How do you grip a surface that offers a few greasy side chains amid a scatter of acidic ones? Our site is a short helix and its flanking loops, where methionine, phenylalanine and small alanines lie beside glutamates and an aspartate. A binder has to cover the nonpolar part while accommodating the charges around it.

The target is a thioredoxin-like fold domain-containing protein from unclassified Planctomycetota, with this sequence: MKFEVYGKSDCPKCKSTKDKLANLIGKAAAENEIRLAYHDLETVEGMAEGAFNDVKDVPTTILRSDAGEPMARWEGTLPPSVEVKAFLASAQSRPMQ

We start from a two-helix minibinder of 63 residues: DRSKVFEIVFKKMLEIVRELKKEFLKRAGKKGDPEELKEIKKEIIKEAKEILEELLEEMKKKD

Here is the predicted structure of the unmutated complex.
């Protein structure tokens, strides 16, 4: 799983989203299995990535599977901790058998 | 002002990228191997970056 955050430099919610996700991933001890990437829409690379993913508002967070399929998308808001934790728990709760 | 110009450029970029996605996916036969789709994305991003750099350069010259 990979969280992709699209944001801008003058965006407190974008920074908060990035920090919140990093903290939740760290607390779940999932840094090796769940990655976090930040795309700055004020860069050429970030703007092109945002356009490719149809990002229209910041912050936007897309959660993708290892195959790249979107699993969740949050636009114009920080992802709720309950939803993020549910995904993190799902990733760590592999089929035990 | 400058932030409104940024929004206009961003909306234009969204349109350009949509058109590029249609063209490259038609040529590549779409829904292939994930590595093939990854290469198509890289080409689309590369083209979009070149177009955006030209637009941003032209905007600086207006001042």
């Amino acid at each position: 799983m990979k969280f992709e955050v699209y944001g801008k430099s003058d965006c407190p919610k974008c920074k908060s989203t990035k920090d919140k996700l990093a903290n939740l991933i760290g607390k779940a001890a999932a840094e090796n299995e769940i990655r976090l990437a930040y795309h700055d829409l004020e860069t050429v690379e970030g703007m092109a990535e945002g356009a490719f993913n149809d990002v229209k508002d910041v912050p936007t967070t897309i959660l993708r599977s290892d195959a790249g399929e979107p699993m969740a998308r949050w636009e114009g808001t920080l992802p709720p901790s309950v939803e993020v934790k549910a995904f993190l728990a799902s990733a760590q709760s592999r089929p035990m058998q | 002002d400058r932030s409104k110009v940024f929004e206009i450029v961003f909306k234009k970029m969204l349109e350009i990228v949509r058109e590029l996605k249609k063209e490259f996916l038609k040529r590549a036969g779409k829904k292939g191997d994930p590595e093939e789709l990854k290469e198509i994305k890289k080409e689309i991003i590369k083209e979009a970056k070149e177009i955006l750099e030209e637009l941003l350069e032209e905007m600086k010259k207006k001042d």

All the structures and binding effects here are computed estimates, and none has been tested by experiment.

The binder's first helix lays Phe6, Val9, Phe10 and Met13 against the target's Met47, then continues past the target's Ala51 and Phe52. Its second helix runs back along the target's Phe52, Glu49, Ala48 and Val44. Each candidate makes changes to the baseline, the best binder so far.

If the binder takes on L14I/E53Y, its engagement with the target will likely be preserved. In the first helix, Leu14 touches the target's Ala51, Asp54 and Lys56, whereas isoleucine keeps only Ala51. In the second, tyrosine rests on the target's Val44 just as glutamate does. The binder's Met13 contact and Lys49 salt bridge also drop out, at no apparent net cost. We keep the baseline.

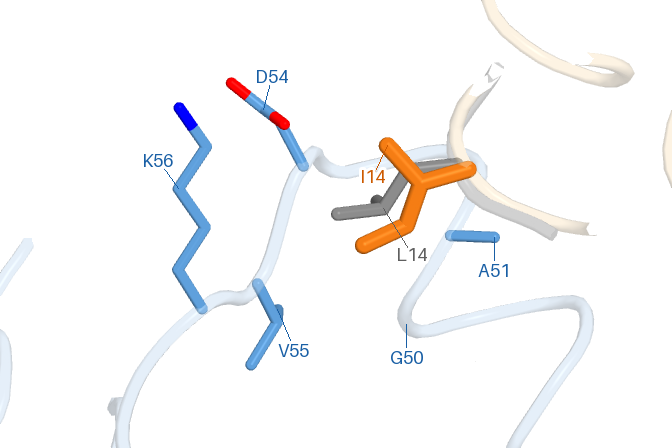
L14I, with the old side chain in gray, the new one in orange, and target residues including Ala51, Asp54 and Lys56 in blue. The close-ups each come from a single predicted structure, whose polar contacts are dashed; the description keeps to bonds found in a majority of the models.

Given F10Y, the model expects improved binding. Phe10 already sits against the target's Leu41, Met47 and Val55. Tyrosine keeps those contacts and adds hydrogen bonds to the backbone of the target's Gly50, Ala51 and Val55. Its hydroxyl plausibly satisfies polar groups that a bare ring cannot. Although the binder's Lys41 loses its salt bridge, this becomes our baseline.

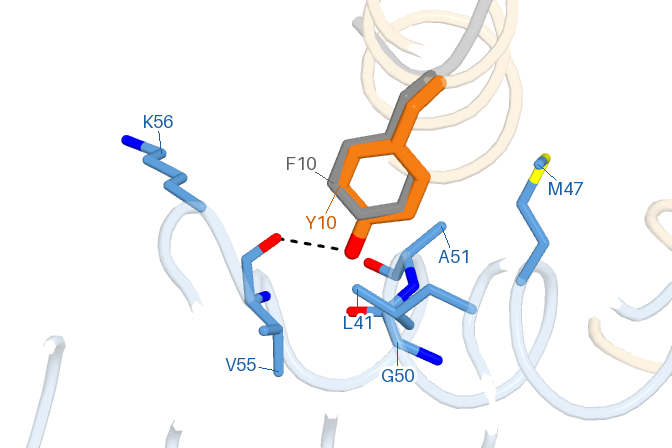
F10Y among the target's Leu41, Met47, Gly50, Ala51 and Val55.

Incorporating L14I/I45T is predicted to reduce affinity. Residue 14 stays on the target's Ala51 and trades Asp54 for Lys56. In the second helix, Ile45 covers the target's Ala48, Glu49 and Phe52, which the smaller, more polar threonine only grazes. Since L14I was tolerated in another pairing, I suspect the threonine, though this candidate cannot separate them. We take neither.

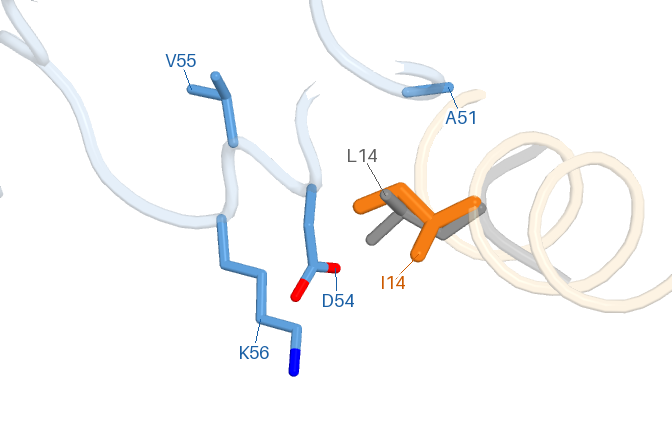
L14I beside the target's Ala51, Asp54, Val55 and Lys56.

With M13A/K41R, engagement will likely be enhanced. Alanine at 13 largely gives up methionine's contact with the target's Met47. Arginine at 41, in the second helix, lies on the target's Phe52 as lysine does and restores the salt bridge to Glu49. Its long stem and broad charged tip seem suited to an aromatic ring beside an acid, but the credit belongs to the pair. Both enter the baseline.

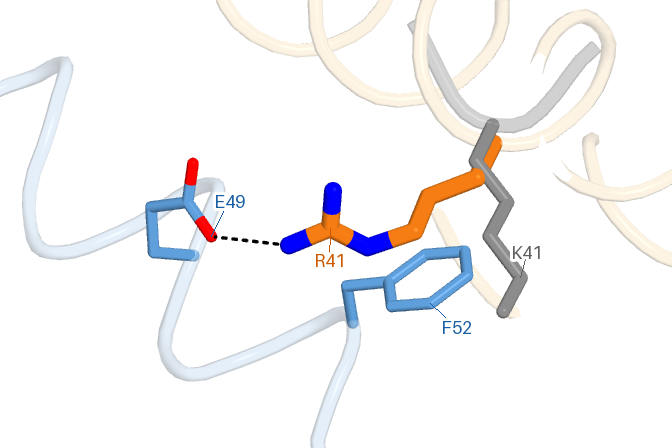
K41R with the target's Glu49 and Phe52.

Given A48I/E53F, we would expect diminished binding. The binder's Ala48 scarcely reaches the target's own Ala48, and isoleucine closes that gap. Meanwhile, phenylalanine at 53 loses glutamate's contact with the target's Val44. Crowding between the helices or the lost contact could be responsible, and we leave both changes behind.

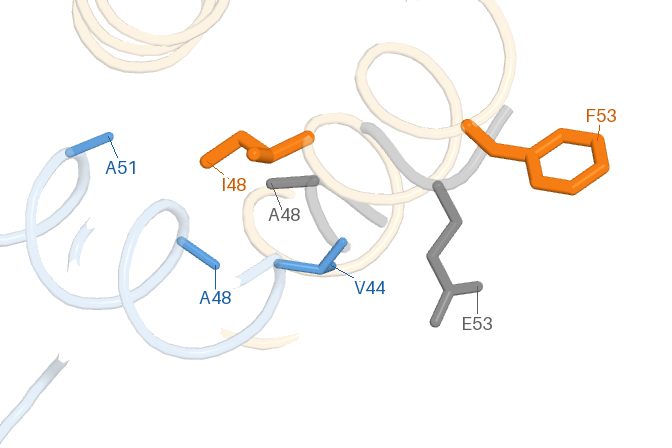
A48I/E53F near the target's Val44, Ala48 and Ala51.

Incorporating R41L should sharply reduce affinity, according to the model. Leucine touches the target's Ala48 and Phe52 but cannot pair with Glu49. The whole binder shifts, and its Ile44 and Ile45 come off the target's Phe52. Lysine managed here without a steady salt bridge, so I infer that length and positive charge matter beyond that one bond. Arginine stays.

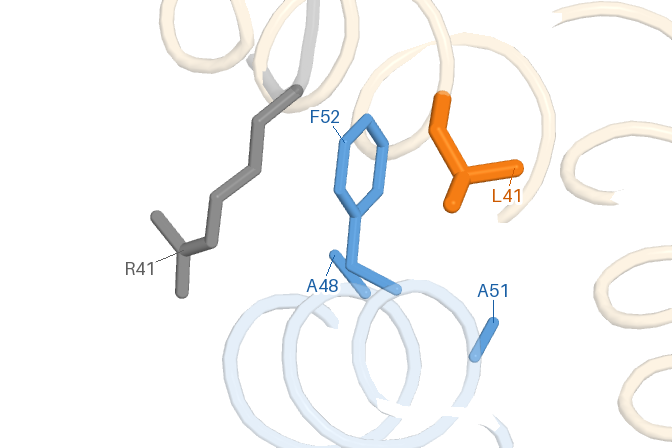
R41L near the target's Ala48, Ala51 and Phe52, with the old binder laid onto the new pose.

If the binder takes on V17L/I45E, engagement will likely be severely impaired. In the baseline, Val17 and Ile45 meet the target's Phe52 from opposite helices, with Val17 also touching Ala51. The candidate yields no reliable bound arrangement, so we cannot read new contacts. A glutamate beside that ring and the target's Glu49 is chemically suspect, although the larger leucine could contribute. The baseline stands.

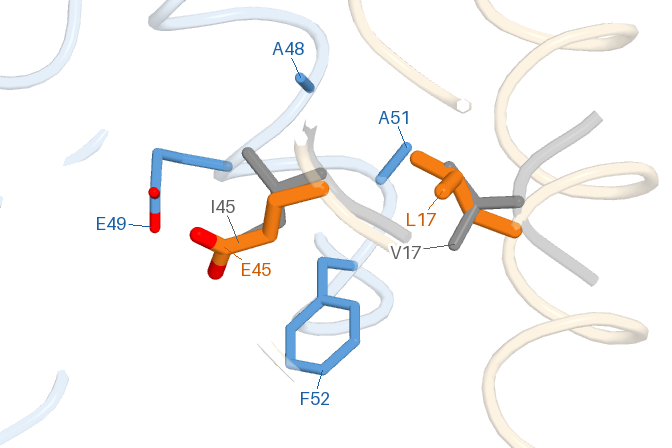
V17L/I45E with the target's Ala48, Glu49, Ala51 and Phe52.

Given K49V, the model expects essentially unaltered binding. Lys49, in the second helix, stretches across the target's Val44, Glu45 and Ala48. Valine keeps the first two, while the binder's Ile45 picks up the third. A short nonpolar group apparently substitutes for lysine's hydrocarbon stem, but with no gain we retain lysine.

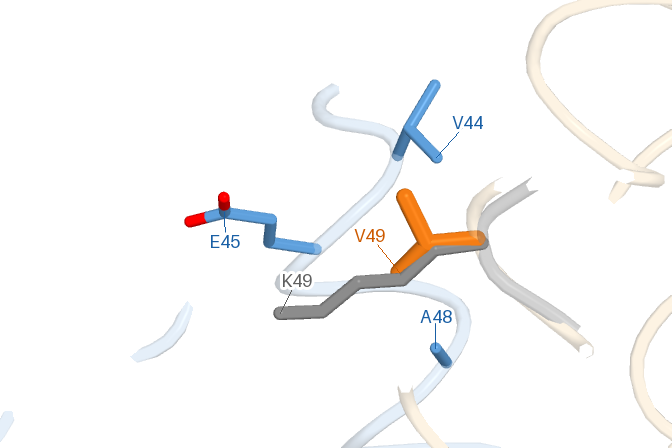
K49V facing the target's Val44, Glu45 and Ala48.

Incorporating K60I/D63Q is predicted to boost affinity. These positions lie at the end of the second helix and in its tail, and neither touches the target steadily before or after. The contacts do not explain the gain, which might involve the binder's own helix. We carry both forward.

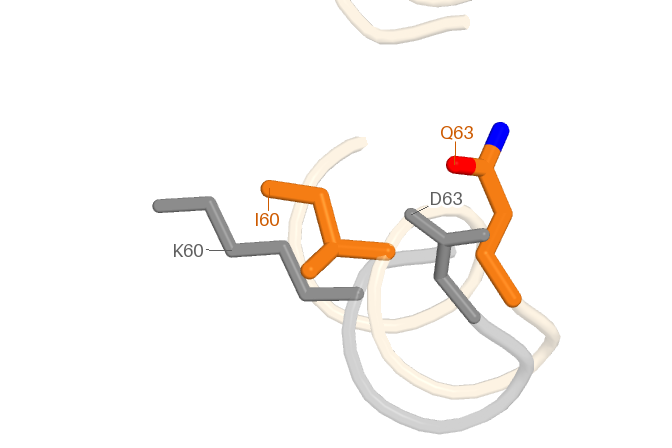
K60I/D63Q, with no target residue close enough to be drawn.

With I45L, engagement will likely be preserved. Ile45 now touches only the target's Phe52, and leucine extends to Ala48 and Glu49 as well. The wider reach brings no evident benefit, suggesting that either hydrophobic shape covers the ring adequately. We stay with isoleucine.

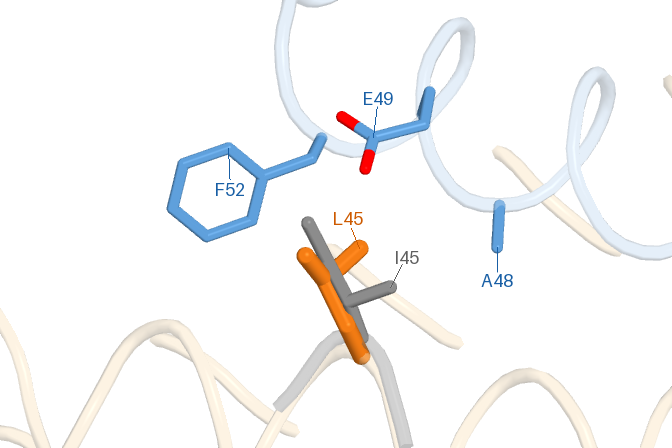
I45L against the target's Ala48, Glu49 and Phe52.

Given L14F, the model would expect weaker binding. Phenylalanine keeps leucine's contacts with the target's Ala51 and Asp54 and adds Lys56. The binder's Arg41 also comes near the target's Arg64, a like charge. A rigid ring may fit this polar edge poorly despite touching more of it, and we keep leucine.

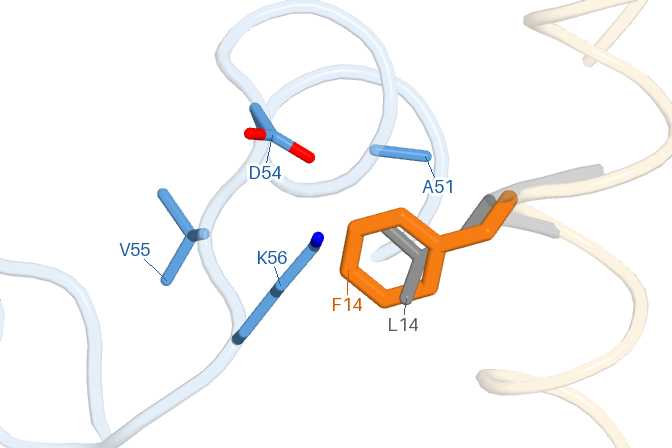
L14F beside the target's Ala51, Asp54, Val55 and Lys56.

Incorporating I45L/K49V is not expected to alter affinity appreciably. Each behaves as it does alone: leucine spreads from the target's Phe52 onto Ala48 and Glu49, and valine holds Val44 and Glu45 while releasing Ala48. Two neutral changes stay neutral together, so the baseline is unchanged.

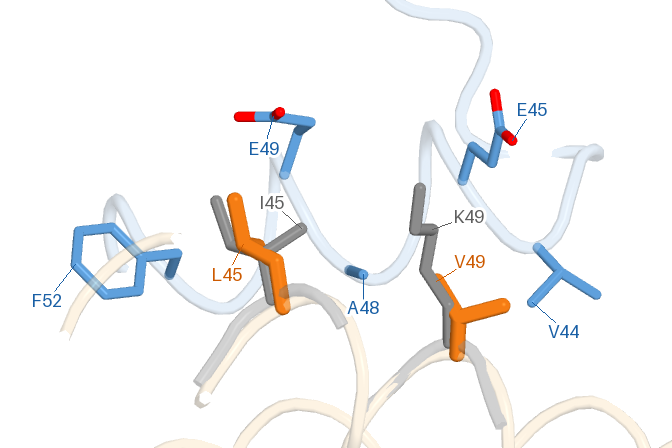
I45L/K49V along the target's Val44, Glu45, Ala48, Glu49 and Phe52.

If the binder takes on D1S, its engagement will likely be enhanced. Neither aspartate nor serine at the amino terminus makes a lasting contact with the target. Removing a negative charge could help near an acidic site, but the contacts offer no explanation. Serine joins the baseline.

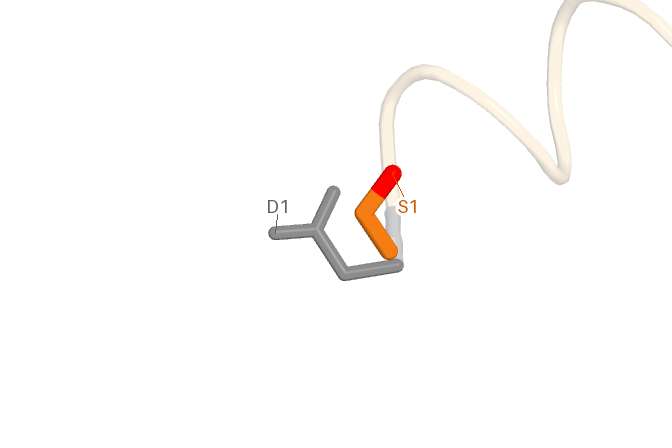
D1S, with no target residue near enough to appear.

Given F6Q/L14F, predicted binding is diminished. Glutamine at 6 keeps phenylalanine's contacts with the target's Glu42 and Met47 and adds a hydrogen bond to the Glu42 backbone. Phenylalanine at 14 reaches beyond leucine to the target's Val55 and Lys56, while the binder's Tyr10 loses its packing on Val55. L14F already fares worse alone, so we cannot judge the glutamine. Neither is kept.

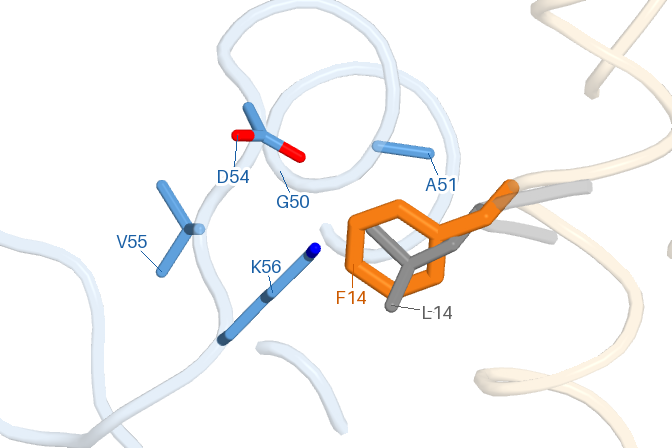
L14F next to the target's Gly50, Ala51, Asp54, Val55 and Lys56.

Incorporating K38V should leave predicted affinity about where it is. This second-helix position has no consistent target contact with either side chain. The binder's Leu52 slips off the target's Met47 without an evident penalty, and we keep Lys38.

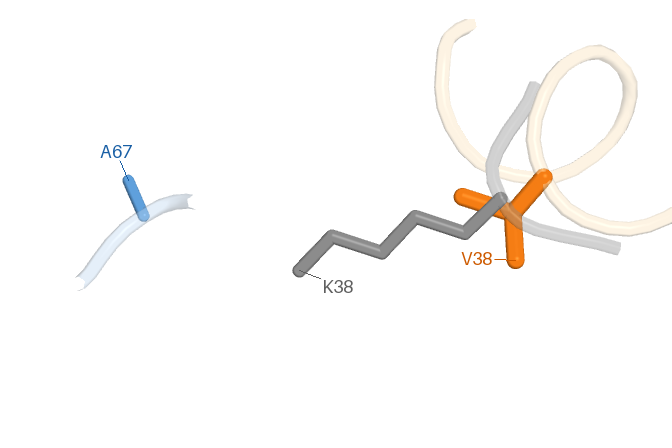
K38V with the target's Ala67.

With V17L, engagement will likely be preserved. Leucine rests on the target's Ala51 and Phe52 just as valine does, so there seems to be room for another carbon. That points to the glutamate as the main problem in V17L/I45E, though the baseline has changed since then. Valine remains.

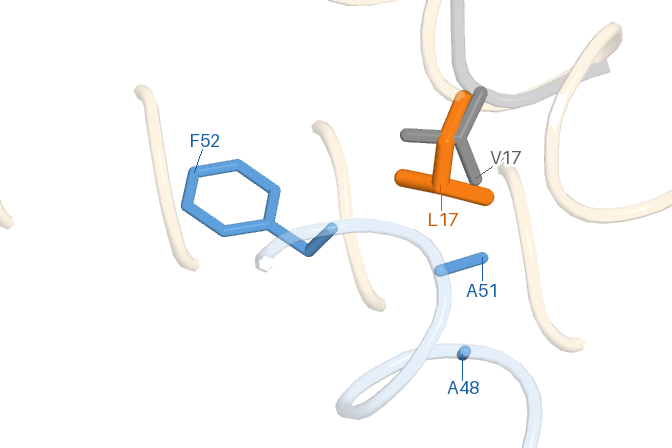
V17L near the target's Ala48, Ala51 and Phe52.

Given L14F on the present baseline, the model expects diminished binding. The ring adds the target's Val55 and Lys56 to leucine's Ala51 and Asp54, and the binder's Tyr10 again loses its packing on Val55. The two rings may compete for space, although the first L14F candidate fared worse without that loss. We keep Leu14.

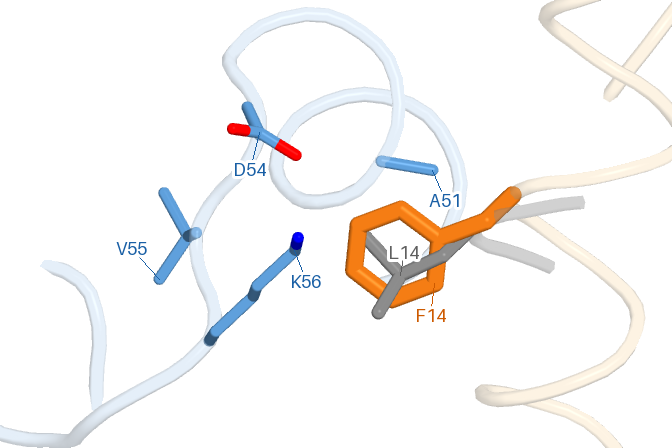
L14F with the target's Ala51, Asp54, Val55 and Lys56.

The best design, then, carries D1S/F10Y/M13A/K41R/K60I/D63Q: SRSKVFEIVYKKALEIVRELKKEFLKRAGKKGDPEELKEIRKEIIKEAKEILEELLEEMIKKQ

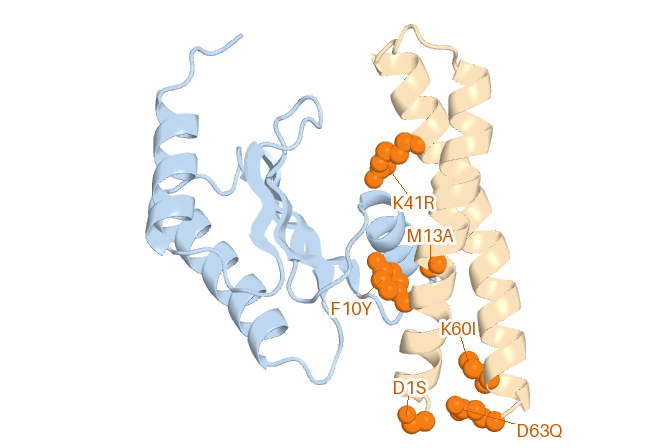
The whole final complex, with the target in pale blue, the binder in pale orange, and side chains that differ from the start as orange spheres.

Its interface is modeled with confidence, and its predicted binding is far better than at the start. So what does this target want?

Around the target's Met47, the predictions favor nonpolar cover, supplied here by the binder's Phe6, Val9, Leu52 and Leu56. They favor tyrosine at binder position 10, where one side chain both packs and hydrogen bonds to the backbone of the target's Gly50, Ala51 and Val55.

Around the target's Phe52, they favor aliphatic residues: valine or leucine at binder position 17, isoleucine or leucine at 45, and the unchanged Ile44. The binder's Lys21 adds a hydrogen bond to that phenylalanine's backbone. Position 41 calls for a long, positive side chain that can lie on the ring and reach the target's Glu49, with arginine favored in company with Ala13. Position 49 accepts lysine or valine, and the favored changes at the binder's ends have no explanation in the contacts.

The predictions argue against leucine at binder position 41, phenylalanine at 14, the A48I/E53F pair and, less directly, polar or acidic residues at 45. On this surface, they favor matching each side chain to the local chemistry over simply touching more of the target.